A nanobody against a helical face of a Pedobacter histidine kinase

A glycine lies exposed on a helix of our target, leaving a stretch of bare backbone beside an isoleucine and a valine. The protein is a signal transduction histidine kinase dimerisation/phosphoacceptor domain-containing protein from Pedobacter, and the binder is a nanobody. Every structure and change in binding we discuss is a prediction, and nothing has been measured.

The target: MDRIEDRLLSMISHQVRRYLGNIKGIFIVIDASEPEEAAFAEMKGVLRESIECLEESIRRMEKELKDKIGAKN

The starting nanobody: QVQLVESGGGLVQAGGSLRLSCAASESISGYNVVGWFRQAPGPEREFVATIFWIFGFGYYRNSVKGRFTISRDNAKNTVYLQMNNMKPEDTAVYYCAAFFDEDDGGDSDEKYWGQGTQVTVSS

Here is the predicted structure of the unmutated complex.
């Protein structure tokens, strides 16, 4: 995958959407549970991990873009 | 409109096994969450095991990890829960659920529940 557009599309499809989907799914499960706080307590770890992985994916995308812009200049 | 029908519940001895099936009336392969919840007598309903859409991995409540396994067969529109080494505290009505939330966050949320199947674990 040589083009920056193809690399970014791949990262969005495989990393960003993966962790965003996990985050959305976790809240759906919590909303469907009673009491909700018990479900949240059990899922805090995977929620935090999903958020942290999403942040890392975004940082990698920013770095890819900055490196490509710098190489063109 | 998706209909979910559970089967496979019943009475089992402690330490025994049961396999629950949840047949969907149409494809649920794109749904954000598919899985199993359970409710013992009282108002509380807890998740048991779920599969998140994008990567298909199962997430389990802590008390069932290592004993229960969720899986699905997309060709048959069916979700399974294999329950091994069952304990009296697993006694509950088990519900299959499927949830779909559009990316735009609108009012197009779809939440479907099965009718429930009773699972009873005798000591």
């Amino acid at each position: 995958m040589d083009r920056i557009e193809d690399r970014l599309l791949s990262m969005i499809s495989h990393q960003v959407r993966r962790y965003l989907g996990n985050i959305k799914g976790i809240f759906i499960v919590i909303d469907a549970s009673e009491p909700e706080e018990a479900a949240f307590a059990e899922m805090k770890g995977v929620l935090r991990e999903s958020i942290e992985c999403l942040e890392e994916s975004i940082r990698r995308m920013e770095k890819e873009l900055k490196d490509k812009i710098g190489a063109k200049n | 409109q998706v209909q979910l029908v559970e089967s496979g519940g019943g009475l089992v001895q402690a330490g025994g096994s049961l396999r629950l099936s949840c047949a969907a009336s149409e494809s649920i392969s794109g749904y954000n969450v598919v899985g199993w919840f359970r409710q013992a007598p009282g108002p509380e309903r807890e998740f048991v095991a779920t599969i998140f859409w994008i990567f298909g991995f199962g997430y389990y409540r802590n008390s069932v990890k290592g004993r229960f396994t969720i899986s699905r067969d997309n060709a048959k529109n069916t979700v399974y829960l294999q329950m091994n080494n069952m304990k009296p505290e697993d006694t509950a009505v088990y519900y299959c659920a499927a949830f779909f939330d559009e990316d735009d966050g609108g009012d197009s949320d779809e939440k479907y529940w099965g009718q429930g199947t009773q699972v009873t674990v005798s000591s």

Numbering runs sequentially along each chain, without an antibody scheme, and mutations always belong to the binder. That glycine is the target's Gly25, and its neighbors are Ile28 and Val29. Arg17, Arg18 and Lys24 put positive charge nearby, and another helical stretch supplies Glu42, Met43 and Val46.

We begin with N32I+I54L+Y59F+D107H, which is predicted to help binding. In CDR1, Ile32 keeps contact with target Ile28 and adds Lys24, whose salt bridge passes from binder Asp103 to Asp101. In CDR2, Phe59 gives up a hydrogen bond to the backbone of target Glu42 but lies against Glu42, Met43 and Val46. Binder Leu54 only grazes the target, and His107 makes no lasting contact. We cannot apportion credit, but all four mutations enter the current lead.

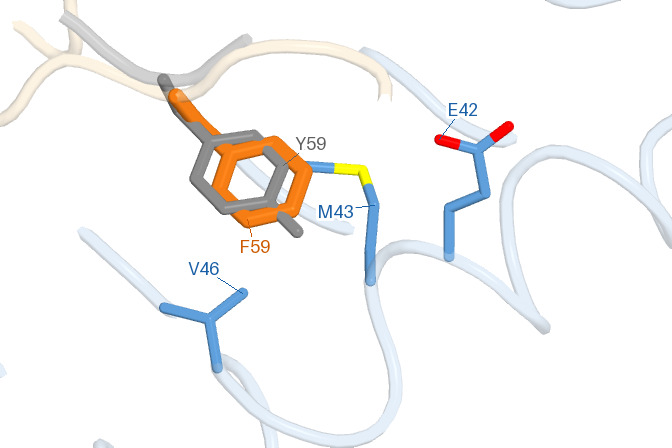
Y59F beside target Glu42, Met43 and Val46, with the old side chain gray, the new one orange and target residues blue. Each close-up shows one of several predicted models, with close polar atoms joined by dashes; the discussion ignores those that don't recur across predictions.

With I32N+F52L+F99L+D101E in place, the binder is expected to bind about the same. Leu52 keeps target Gly25 and adds Asn22, but loses Ile26, Val29 and Met43. Asn32 leaves target Lys24, Leu99 leaves Ala32, and Glu101 trades the salt bridge for contact with Ile28. The contacts do not explain why this costs so little. We keep the current lead.

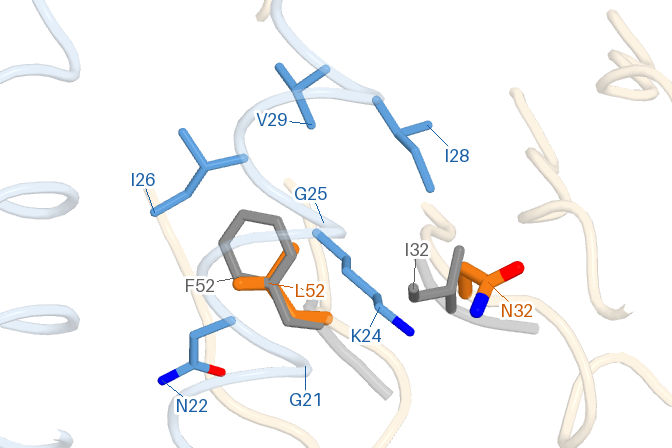
F52L and I32N near target Asn22, Lys24, Gly25, Ile26, Ile28 and Val29.

The model suggests that D103E leaves affinity about where it was. This CDR3 aspartate has no stable partner, and the longer glutamate merely brushes target Arg17 and Lys24, probably too loosely for the opposite charges to matter. It is not retained.

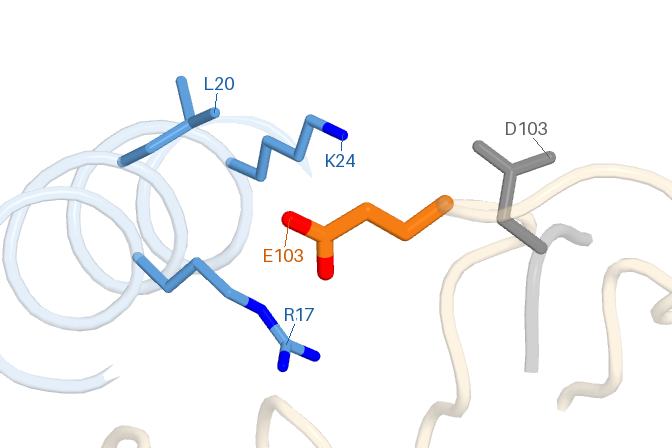
D103E near target Arg17, Leu20 and Lys24.

When I32Y+F55Y+F57Y is modeled, the complex is destabilized. Tyr32 loses target Lys24 and Ile28, and Tyr55 leaves Arg18 to skim Tyr19 and Asn22. Tyr57 gains Val46, apparently too little to compensate, so we discard the variant.

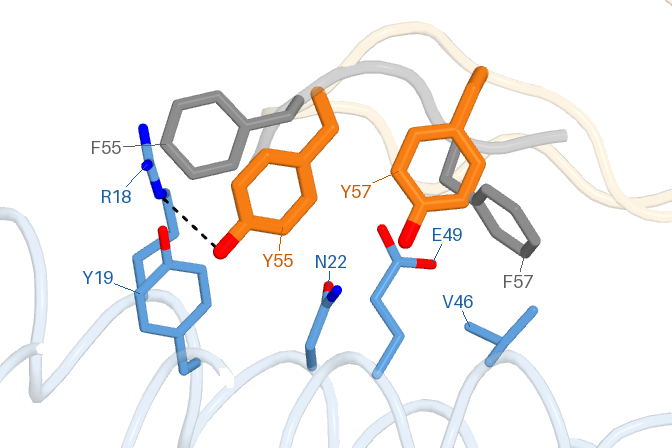
F55Y and F57Y near target Arg18, Tyr19, Asn22 and Val46, with the old binder overlaid on the new pose.

The V33F change is predicted to hurt binding. Binder Val33, in CDR1, meets both target Gly25 and Val29, while phenylalanine keeps only Val29. A glycine lets a partner come very close, and the ring is probably too large for that fit. Valine stays.

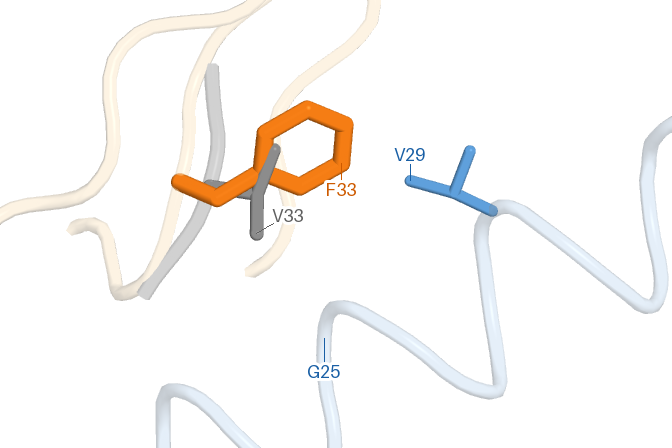
V33F beside target Gly25 and Val29, with the old binder overlaid on the new pose.

Carrying I32V+F55E+F99W, the binder is expected to bind worse. Val32 loses its target contacts, and Glu55 leaves target Arg18 despite the complementary charge. Trp99 meets target Ile28 and Ala32 just as phenylalanine did. The pose also shifts, making blame hard to assign, and the current lead stands.

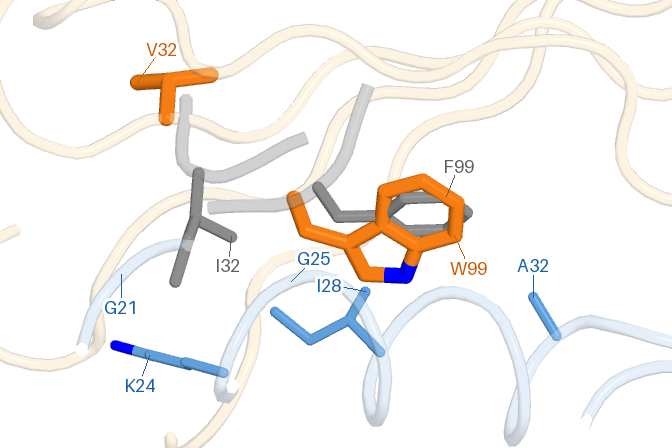
F99W and I32V near target Lys24, Gly25, Ile28 and Ala32.

The model suggests that G58L raises affinity. Neither residue at this CDR2 position holds a contact with the target, but binder Ile32 gains target Gly21 and Gly25. The effect seems indirect, perhaps because replacing a flexible glycine steadies the loop. Leu58 joins the current lead.

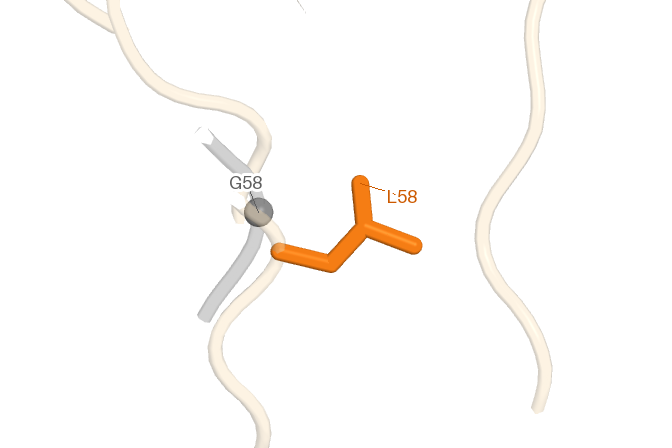
G58L, with no target residue close enough to draw.

When F52L is modeled alone, the complex is essentially unaffected. Leucine keeps target Asn22 but gives up Gly25, Ile26 and Met43. Meanwhile binder Val33 gains target Ile28 and binder Phe57 gains Asn22, which may offset the loss. We keep phenylalanine.

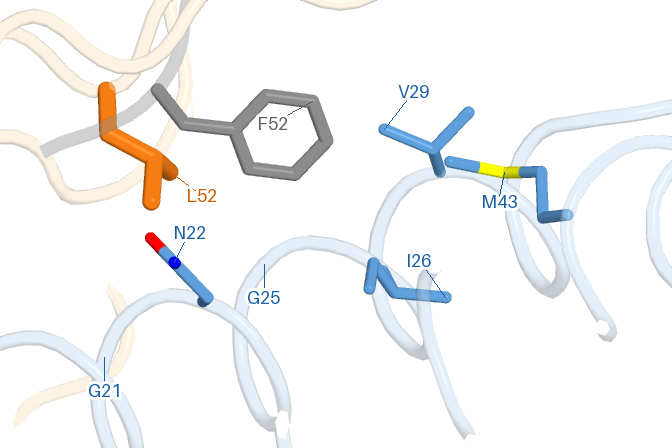
F52L near target Asn22, Gly25, Ile26 and Met43.

The I32N+V34I+F59Y change is predicted to weaken binding. Asn32 forms a hydrogen bond to the backbone of target Arg18, and Tyr59 forms one to Glu42, while Ile34 stays out of contact. But the pose shifts, and binder Arg45 loses its backbone bond to target Glu34. The new polar bonds apparently do not repay that rearrangement, and the variant is dropped.

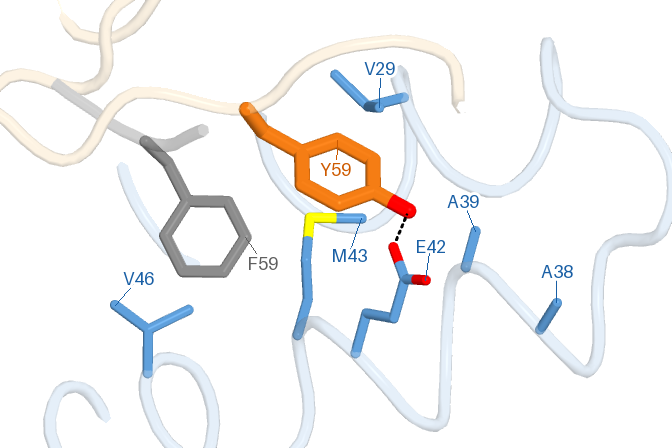
F59Y near target Val29, Ala39, Glu42, Met43 and Val46.

With F52Y+L54I+F99A, the binder is expected to bind much as before. Tyr52 keeps target Asn22, Gly25 and Ile26, and Ile54 grazes Arg18. Ala99 loses target Ala32 but still touches Ile28, which binder Lys111 now also meets. A ring at 99 therefore seems dispensable in this combination. The current lead is unchanged.

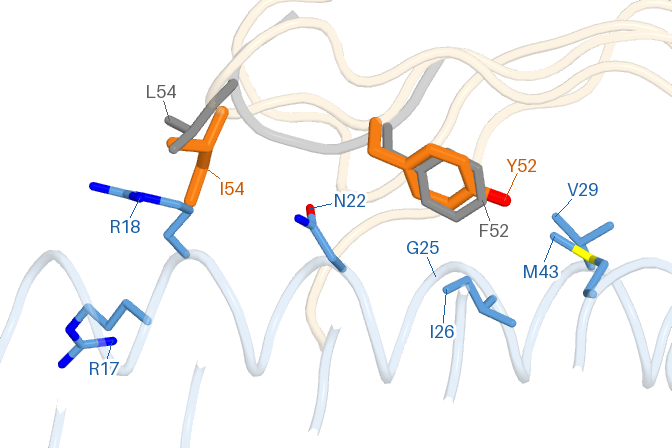
F52Y and L54I near target Arg18, Asn22, Gly25 and Ile26.

The model suggests that F52D+L54W+F59N lowers affinity. Asp52 hardly reaches the target, and Trp54 loses target Arg18. Asn59 hydrogen bonds to Asn22 and keeps Met43, but abandons Glu42 and Val46. Short polar side chains probably cover this largely nonpolar surface poorly, and we retain none of these mutations.

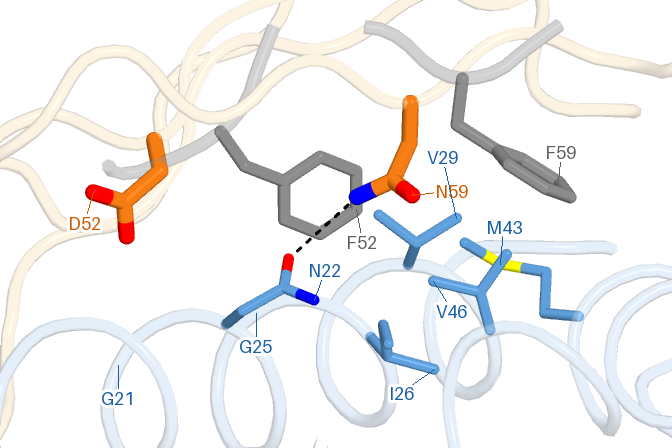
F59N and F52D near target Asn22, Gly25, Ile26, Met43 and Val46.

When F59G is modeled, the complex is strongly destabilized. Of the ring's contacts with target Glu42, Met43 and Val46, only a faint touch on Met43 survives, and binder Phe57 loses Val46 too. This single mutation argues that the bulk of Phe59 anchors this side of the interface, so it stays.

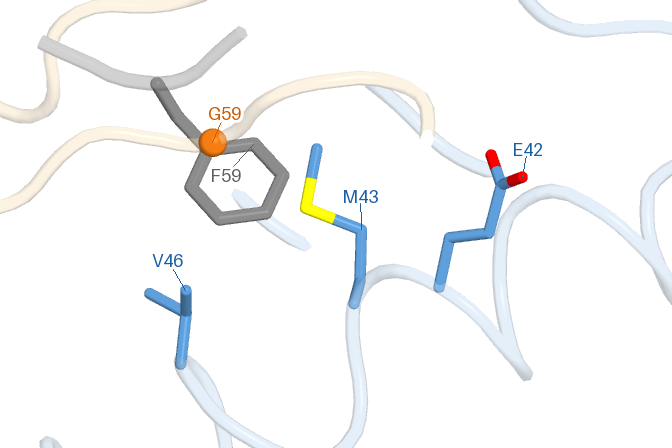
F59G beside target Glu42, Met43 and Val46.

The I28L+S29D+F57M change is predicted to improve binding. Binder positions 28 and 29 have no lasting target contact before or after. Met57 keeps target Val46 and adds Asn22, perhaps because its flexible chain can reach both. That is the visible gain, though it is not tested alone. All three mutations enter the current lead.

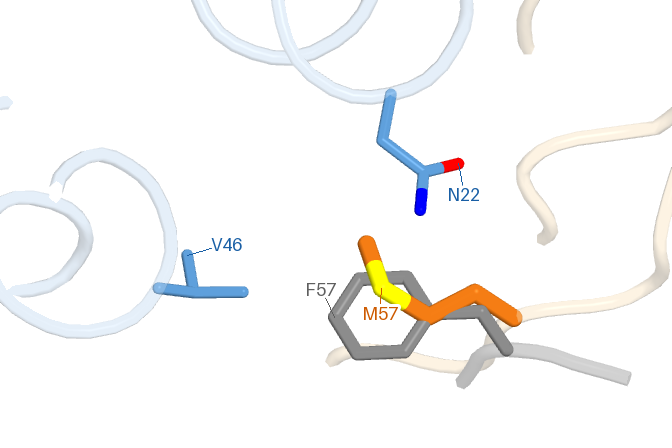
F57M between target Asn22 and Val46.

Given M57Y+F99R+K111L, the binder is expected to bind far worse. Tyr57 loses target Asn22, and Arg99 loses Ala32 while bringing a charge against nonpolar Ile28, which Leu111 also contacts. Binder Val33 loses target Val29 as well. The arginine is a plausible culprit, but it is not isolated. We discard the variant.

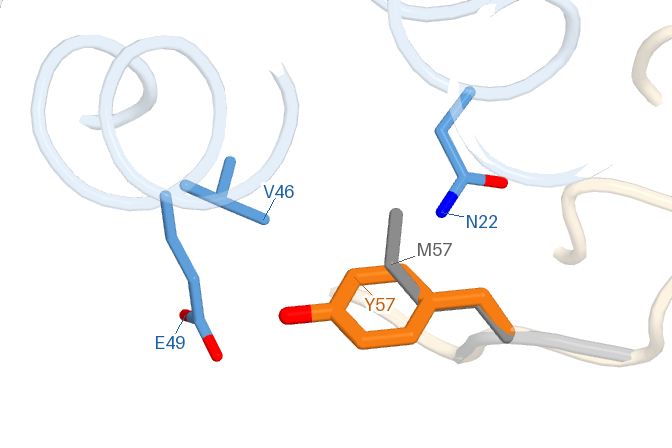
M57Y near target Asn22, Val46 and Glu49.

The model suggests that I32N+V33F+F100A+D101M reduces affinity. Met101 exchanges the salt bridge with target Lys24 for contacts with Leu20 and Gly21, and Asn32 again bonds to the Arg18 backbone. Phe33 trades target Val29 for Ile28, and Ala100 loses a marginal contact. The pose shifts, plausibly at the expense of the framework, which loses contacts with target Val29, Glu34 and Pro35. The current lead stands.

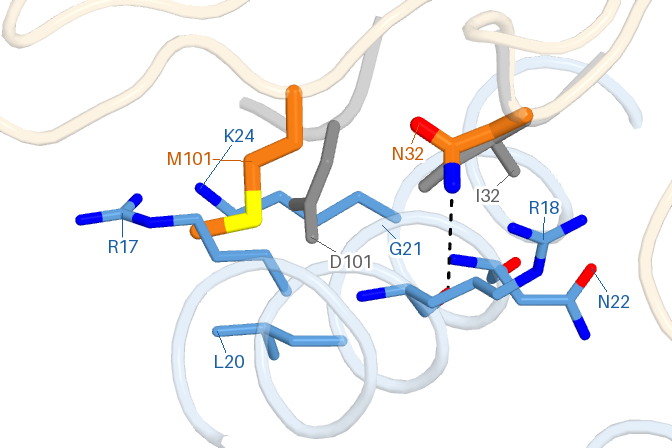
I32N and D101M near target Arg18, Leu20, Gly21 and Lys24, with the old binder overlaid on the new pose.

When V33F+S108D+D109G is modeled, the complex is greatly destabilized. The two CDR3 positions are out of contact before and after, while Phe33 loses target Gly25. Suspicion falls on the ring, and the variant is set aside.

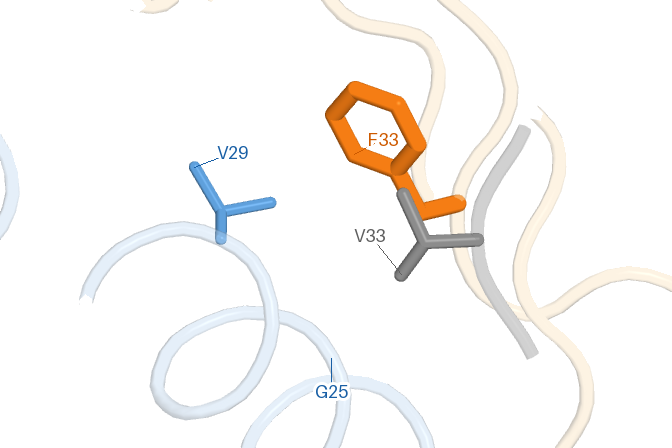
V33F, from V33F+S108D+D109G, beside target Gly25 and Val29.

The V33F change alone, made on the current lead, is predicted to hurt binding severely. Again it loses target Gly25, and binder Phe52 also loses Asn22. The ring is thus sufficient for a large penalty, probably by crowding a close fit, and Val33 stays.

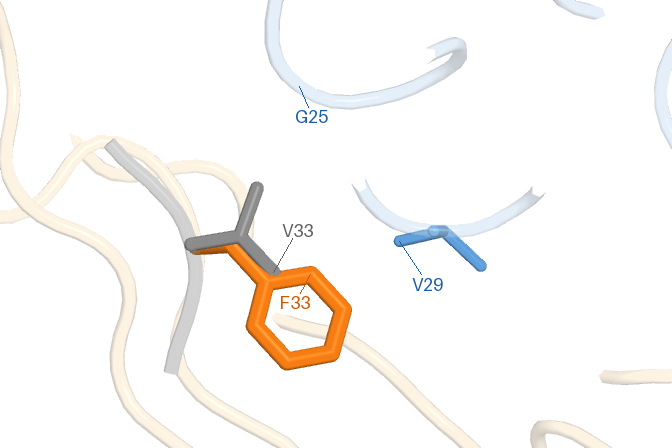
V33F alone beside target Gly25 and Val29.

The best design overall carries I28L+S29D+N32I+I54L+F57M+G58L+Y59F+D107H. It is predicted to bind far better than the starting nanobody, with moderate confidence in its interface.

Its sequence: QVQLVESGGGLVQAGGSLRLSCAASESLDGYIVVGWFRQAPGPEREFVATIFWLFGMLFYRNSVKGRFTISRDNAKNTVYLQMNNMKPEDTAVYYCAAFFDEDDGGHSDEKYWGQGTQVTVSS

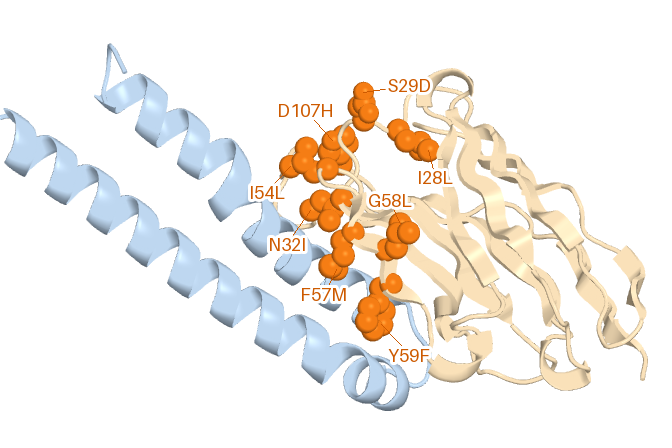
The final complex, with the target pale blue, the binder pale orange and side chains that differ from the start as orange spheres.

So what does this target want? Most clearly, the predictions favor a compact nonpolar side chain at binder position 33, against target Gly25 and Val29, and a large hydrophobic ring at 59, across Glu42, Met43 and Val46. They also favor leucine over glycine at 58, away from the interface. On weaker evidence from combined mutations, they favor isoleucine at 32 and methionine at 57. Position 52 accepts phenylalanine, leucine or tyrosine, and 99 appears to tolerate smaller nonpolar residues.

The framework, never mutated here, supplies much of the remaining modeled interface. Binder Phe37, Phe47 and Trp113 cover the patch around target Val29 and Ala32, Arg45 bonds to the backbone of Ala32 and Glu34, and Arg61 pairs with Glu42. In CDR3, Asp101 pairs with target Lys24, although one variant loses that bridge without apparent cost.

The predictions argue against phenylalanine at 33 and against stripping the side chain from 59. More tentatively, they disfavor charges at 52 or 99, and new hydrogen bonds that come at the price of a shifted pose.